Scientist: The target is the bacterial ribosomal processing cysteine protease Prp: MIKVHLIKKDDQYISLEVVGHANYAEHGQDLVCAAVSAIVIGGFNAFNDSDIKSIELKEGYAFVEVDLNKGQEVLKVLEIQLKTLEESYPKYIKIK

The starting nanobody, numbered sequentially along its chain, is: EVQLVESGGGLVQAGGSLRLSCVASGITIEGRALAWYRQPPGNERDWVATIFKSYLSYADSVKGRFTVSRDNAKNTLYLQMNSLEPEDTATYYCWDFLSRIWGQGTLVTVSS

The predicted pose of the binder on its target:
């Protein structure tokens, strides 16, 4: 199961963390993993460098933290896309 | 078709240096999240380093010794490995986060 942890403070996005199992990669057939990868990589590419406080990417793990008041619209789109995916595939992805 | 081909592995003495290459085809590496992993004999793959845009990150065990870089014109990812230790012995793989494709690997053996 892919777990998404989105942190907000005072109606501002702070960080996004996406965690999945490496098992999806080994089988090469998890459509939800492919969709999440596209959403996350595409979304992370949409940030300006000045938006990002920190970023970490590795297999089965993606994390971004933004500076105060930065990257808000990008993170809003990411939240909407991931929630849309969760509605279709609730067994495979969960957003907290 | 996406392919990643690693090269540059070999036998090196402890304290030595080696530079690995990963040539990509079927994708443009510019703007991609790319990583190096290693699999020690009989063990699971361990994350080594990631490059994404201007961001570089490293596993604690290789910080200060390894440098990840890329040449967009050659569509090639590099791993410069300095101050090699026997514990660095592994098959080294490159990984593309988006396509979820691994290379075939290149073996690095560090002798004491």
């Amino acid at each position: 199961m892919i777990k998404v942890h989105l942190i907000k403070k005072d109606d501002q996005y702070i960080s996004l963390e996406v965690v999945g199992h490496a098992n999806y990669a080994e089988h090469g057939q998890d459509l939800v993993c492919a969709a999440v990868s596209a959403i996350v990589i595409g979304g992370f590419n949409a940030f300006n460098d000045s938006d990002i406080k920190s970023i970490e990417l590795k297999e089965g793990y993606a994390f971004v933290e933004v500076d105060l008041n930065k990257g808000q619209e990008v993170l809003k789109v990411l939240e909407i896309q991931l929630k849309t995916l969760e509605e279709s595939y609730p067994k495979y992805i969960k957003i907290k | 078709e996406v392919q990643l081909v690693e090269s540059g592995g070999g036998l090196v003495q402890a304290g030595g240096s080696l530079r690995l290459s990963c040539v990509a085809s079927g994708i443009t590496i510019e703007g991609r999240a790319l990583a190096w992993y290693r699999q020690p004999p009989g063990n699971e793959r361990d994350w080594v380093a990631t490059i994404f845009k201007s961001y570089l990150s490293y596993a604690d065990s290789v910080k200060g010794r390894f440098t990840v870089s890329r040449d967009n014109a050659k569509n090639t990812l590099y791993l410069q490995m300095n101050s090699l230790e026997p514990e660095d012995t592994a098959t080294y793989y490159c990984w593309d986060f988006l396509s979820r494709i691994w290379g075939q690997g290149t073996l690095v053996t560090v002798s004491s």

Colleague: All structures and binding outcomes here are computed predictions rather than measurements.

Scientist: What does L98H do in the binder's CDR3?

Colleague: Predicted binding is about the same, so Leu98 stays. Leucine touches the target's helical Ala38 and Ile41, while the more polar histidine keeps only Ala38, apparently at little cost.

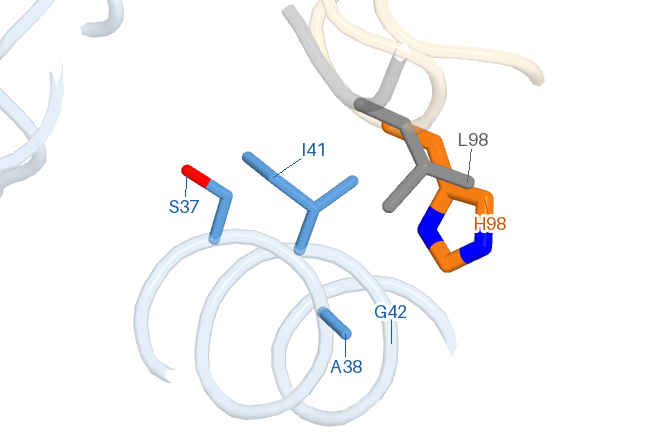
L98H beside target Ala38 and Ile41, with the old side chain gray, the new one orange and target residues blue. Here and below, any dashes link polar atoms that lie close in one sampled model; only those that persist from model to model count as bonds in the text.

Scientist: And S54Y+F97K?

Colleague: That is a large predicted loss. The binder's Ser54 only grazes target Asp49, but its Phe97 rests against target Ile41, Leu57 and Lys58. Putting a charge on that mostly hydrophobic patch may be costly, though the variant cannot be placed reliably and neither mutation is isolated.

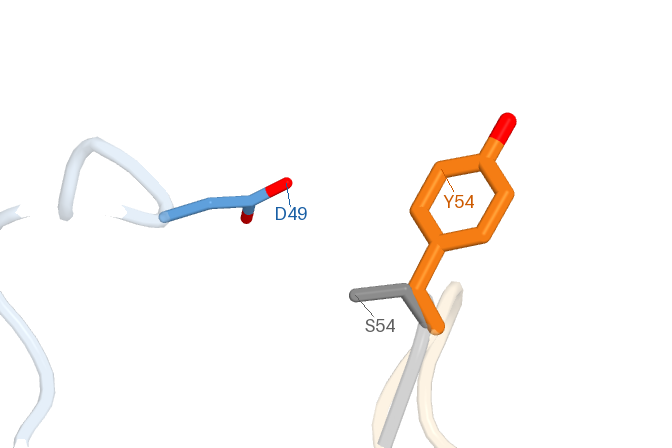
S54Y near target Asp49, with the variant laid onto the earlier design's pose.

Scientist: What about S57N+L98V?

Colleague: It is predicted to improve binding and becomes the best design so far. In CDR2, Ser57 has no steady partner, whereas Asn57 reaches a target strand, touching Glu56 and hydrogen-bonding to the Leu57 backbone. Val98 keeps target Ile41 but loses Ala38. Other contacts shift too, so neither mutation alone gets the credit.

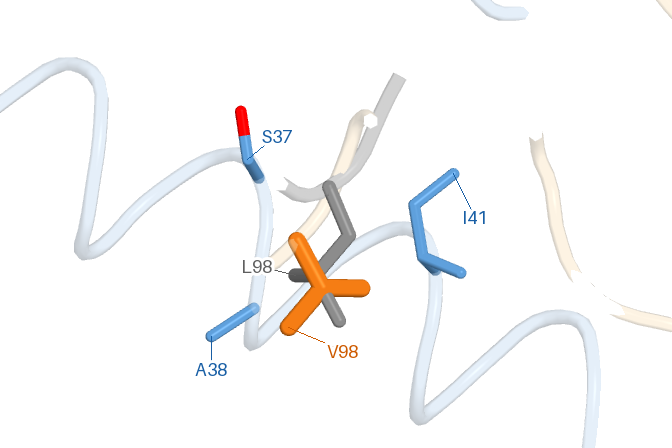
L98V beside target Ser37, Ala38 and Ile41.

Scientist: From there, F52L+F97S+V98Y?

Colleague: That variant is far less likely to bind, by the model. In CDR2, Leu52 loses phenylalanine's contact with target Leu57, while Ser97 and Tyr98 still touch target Ile41. Removing both phenyl rings probably thins the hydrophobic packing.

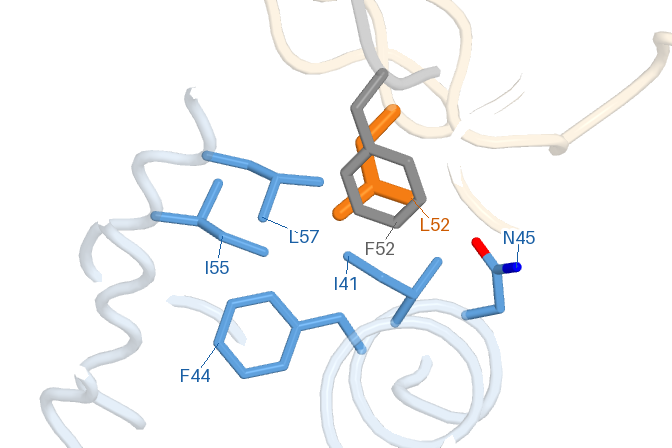
F52L among target Phe44, Asn45, Ile55 and Leu57.

Scientist: How does T50S+F97V+R100G fare?

Colleague: It is predicted to impair binding. In CDR3, Arg100 lies against target Cys33 and Ala34 and hydrogen-bonds to Ser37 and the Ala22 backbone, all of which glycine gives up. Val97 keeps target Ile41, and Ser50 in CDR2 gains a bond to the target's Leu57 backbone, apparently without compensating.

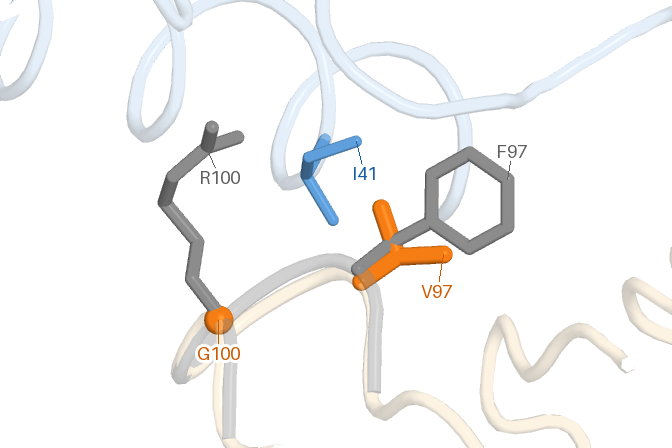
R100G and F97V with target Ile41, the old binder laid onto the new pose.

Scientist: And F52L+N57V+F97L?

Colleague: This is predicted to destabilize the complex. Leu52 loses target Asn45 and Ile55. Val57 touches that isoleucine but drops asparagine's hydrogen bond, while Leu97 meets target Ile41 and Leu57. Being hydrophobic may not be enough without the matching shape.

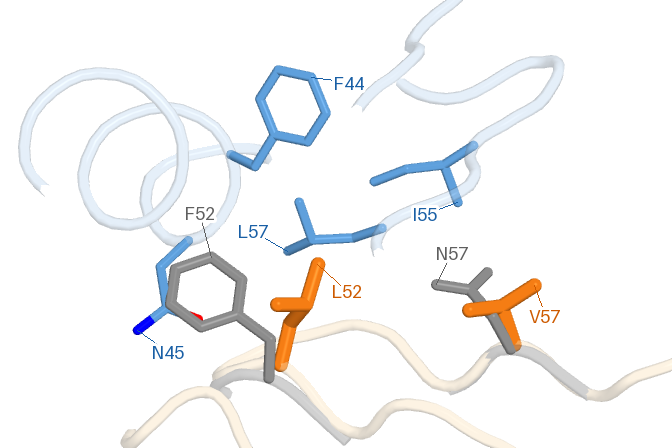
F52L and N57V with target Phe44, Asn45, Ile55 and Leu57, the old binder laid onto the new pose.

Scientist: What happens with T50N+R100L?

Colleague: It is predicted to diminish binding. Asn50 bonds to the target's Leu57 backbone, and Leu100 still covers target Cys33 and Ala34. However, leucine's side chain cannot replace arginine's hydrogen bonds to target Ala22 and Ser37, which may contribute to the loss.

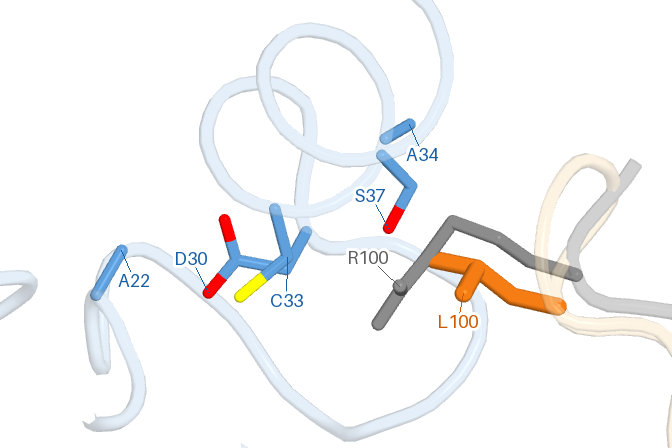
R100L near target Ala22, Cys33, Ala34 and Ser37.

Scientist: What about Y55F in CDR2?

Colleague: Predicted binding is essentially unchanged, so Tyr55 stays. Tyrosine touches target Ile55, and phenylalanine adds Asp49 and Ile52. Elsewhere, binder Arg100 loses its bond to target Ser37, perhaps offsetting the extra packing.

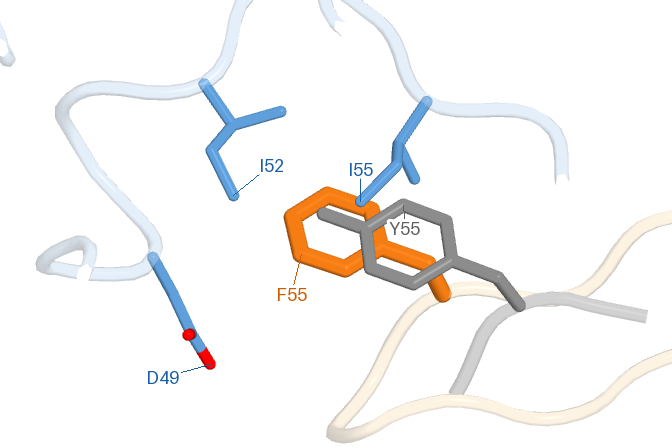
Y55F beside target Asp49, Ile52 and Ile55.

Scientist: And R32D in CDR1?

Colleague: That is a predicted gain, and it is carried forward. Arg32 has no steady contact and Asp32 only brushes target Ile41, so direct contacts don't explain it. The loop may settle differently: the binder's Gly31 backbone now bonds to target Asn45, and its Ala33 shifts from target Ile41 to Leu57.

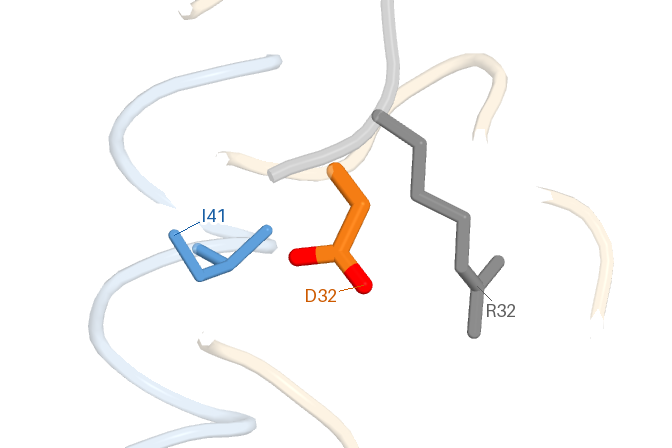
R32D near target Ile41.

Scientist: What does F52Y do?

Colleague: It is predicted to be about neutral, and Phe52 is retained. Tyrosine preserves the ring's packing against target Phe44, Ile55 and Leu57 and adds hydrogen bonds to Asn45 and the Phe44 backbone. Those may merely repay the cost of taking its hydroxyl out of water.

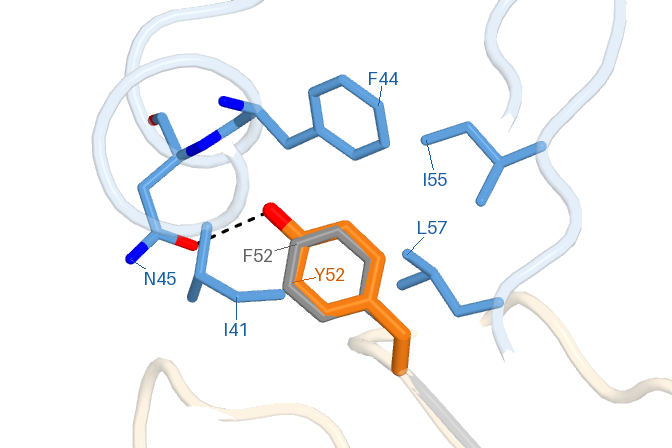
F52Y among target Phe44, Asn45, Ile55 and Leu57.

Scientist: And Y55F, now with Asp32 in the binder?

Colleague: Here it is predicted to boost binding, giving the best design so far. Phe55 keeps target Ile52 and Ile55 and adds Asp49. Its neighbours engage too: Phe52 reaches target Ile41, Lys53 bonds to the target's Asn45 backbone, and Ser54 bonds to target Asp49. The same mutation was neutral earlier, so its value seems to depend on how the surrounding loops sit.

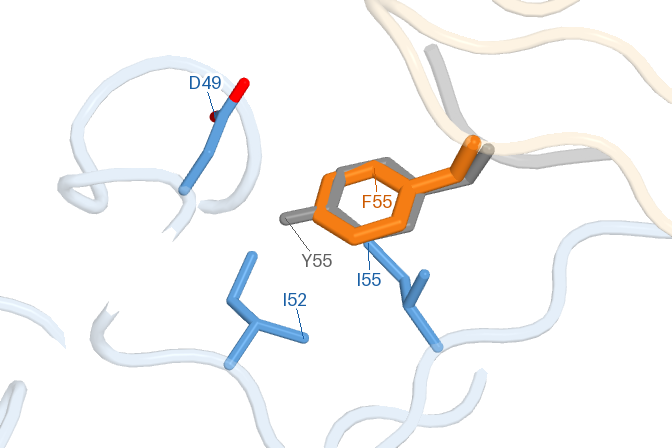
Y55F with target Asp49, Ile52 and Ile55.

Scientist: What about F97V alone?

Colleague: It is predicted to destabilize the complex severely. In the best design so far, Phe97 nestles among target His21, Ser37, Val40, Ile41, Leu57 and Ala62, spanning helix and strands. Valine reaches only Ile41. Although hydrophobic, it is probably too short to fill this pocket.

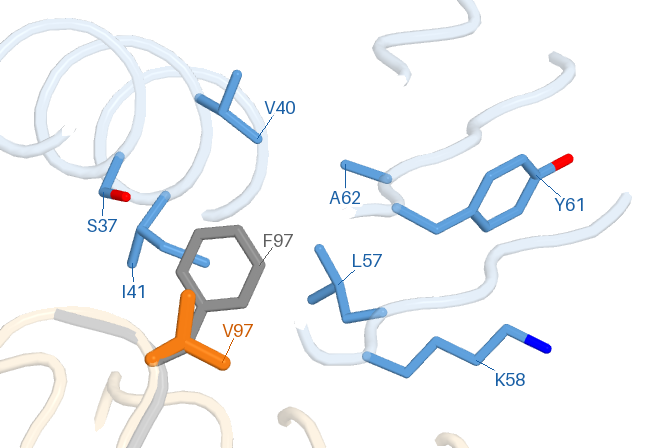
F97V among target Ser37, Val40, Ile41, Leu57 and Ala62.

Scientist: How about F55R+R100K?

Colleague: That variant is less likely to bind, by the model. Arg55 keeps target Ile52 and Ile55 and forms a salt bridge with Asp49. Lys100, though, only bonds to target Ser37, whereas Arg100 bridges to target Asp30, bonds to Asn23 and lies along the helix. Lysine may be unable to mimic arginine's broad, flat end, but either mutation could be responsible.

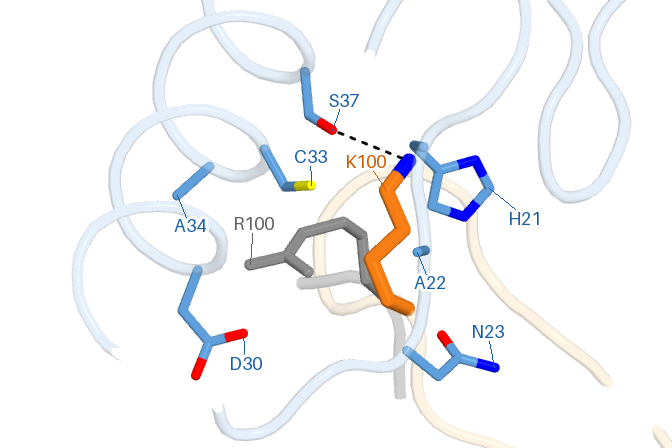
R100K near target Asn23, Asp30, Cys33, Ala34 and Ser37.

Scientist: And F52L by itself?

Colleague: The predicted loss is large. Phe52 contacts target Ile41, Phe44 and Asn45 on the helix and Ile55 and Leu57 on the strand. Leucine retains only Phe44 and Ile55. Since tyrosine is tolerated, an aromatic ring seems to be what spans this groove.

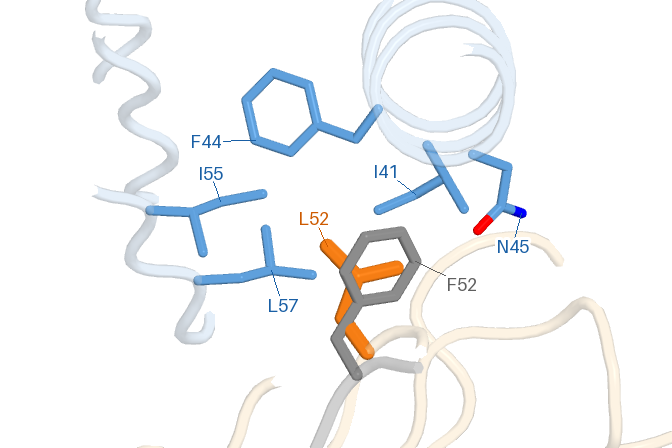
F52L among target Ile41, Phe44, Asn45, Ile55 and Leu57.

Scientist: What comes of F52M+N57G+F97H?

Colleague: It is predicted to impair binding greatly, with no dependable arrangement from which to read new contacts. Binder Asn57 only skims target Ile55 and Glu56 at this stage. I suspect the exchange of two well-packed phenylalanines for flexible methionine and polar histidine, although glycine could also loosen CDR2.

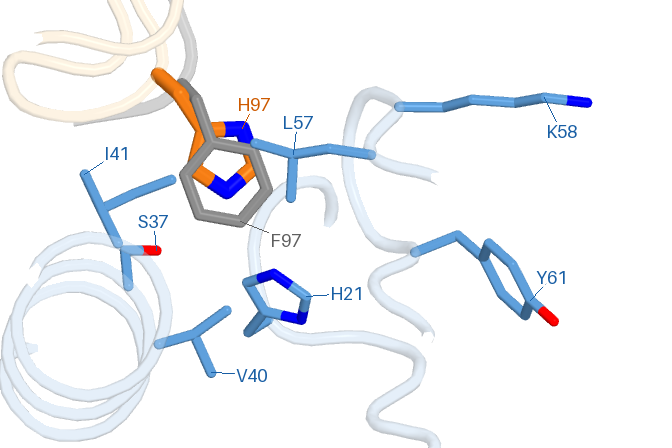
F97H among target His21, Ser37, Val40, Ile41 and Leu57.

Scientist: And T28N+G31L+V98L?

Colleague: This is predicted to stabilize the complex, and it is kept. In CDR1, Leu31 preserves glycine's backbone bond to target Asn45 and adds packing there, while position 28 has no steady contact before or after. Leu98 reaches target Ala38 as well as valine's partner, Ile41. The added packing may outweigh the lost links from Ser54 to target Asp49 and from Arg100 to the charge of target Asp30, but the individual effects are unresolved.

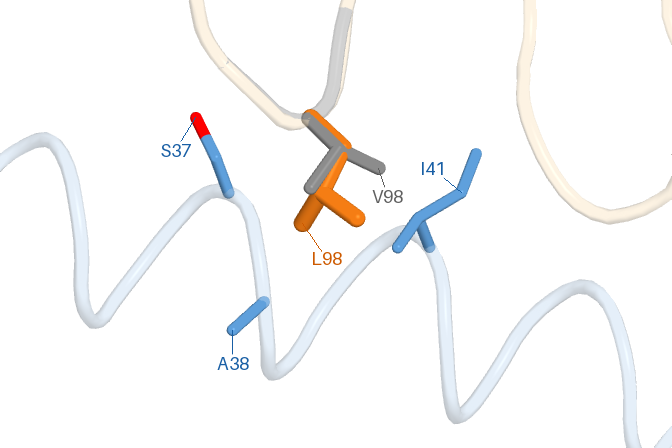
V98L beside target Ser37, Ala38 and Ile41.

Scientist: Which design is best overall?

Colleague: That last variant, which is far more likely to bind than the start, by the model. It carries T28N+G31L+R32D+Y55F+S57N, with Leu98 restored: EVQLVESGGGLVQAGGSLRLSCVASGINIELDALAWYRQPPGNERDWVATIFKSFLNYADSVKGRFTVSRDNAKNTLYLQMNSLEPEDTATYYCWDFLSRIWGQGTLVTVSS

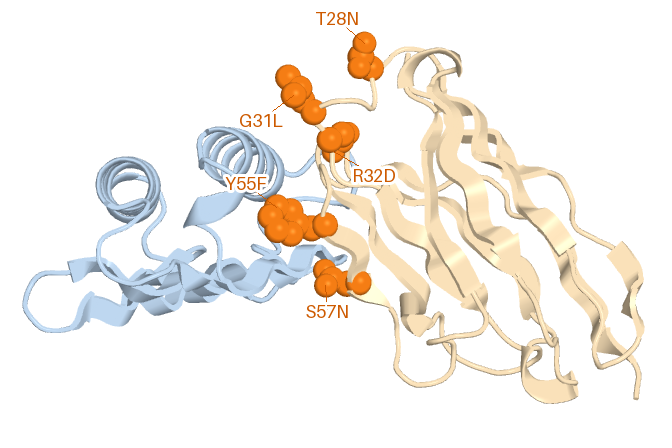
The final complex, with the target pale blue, the binder pale orange and side chains that differ from the start as orange spheres.

Scientist: So what does this target want from a binder?

Colleague: The predictions favor aromatic rings at binder positions 52 and 97, filling the hydrophobic space between the target's helix and strands around Ile41 and Leu57. Phenylalanine suits both, and tyrosine is tolerated at 52. They also favor keeping Arg100 near target Asp30 and Ser37, though that evidence comes only from combined mutations.

Around this core, they favor Phe55 against target Ile52 and Ile55, in a binder that also has Asp32. Leucines at 31 and 98 fit along the target's helix, with less certain individual value. In the final model, binder Tyr37 and Thr50 bond to the target's backbone, and Lys53 pairs with target Asp49.

Above all, the predictions argue against swapping either central ring for a smaller aliphatic side chain, or assuming that an extra hydrogen bond will improve binding.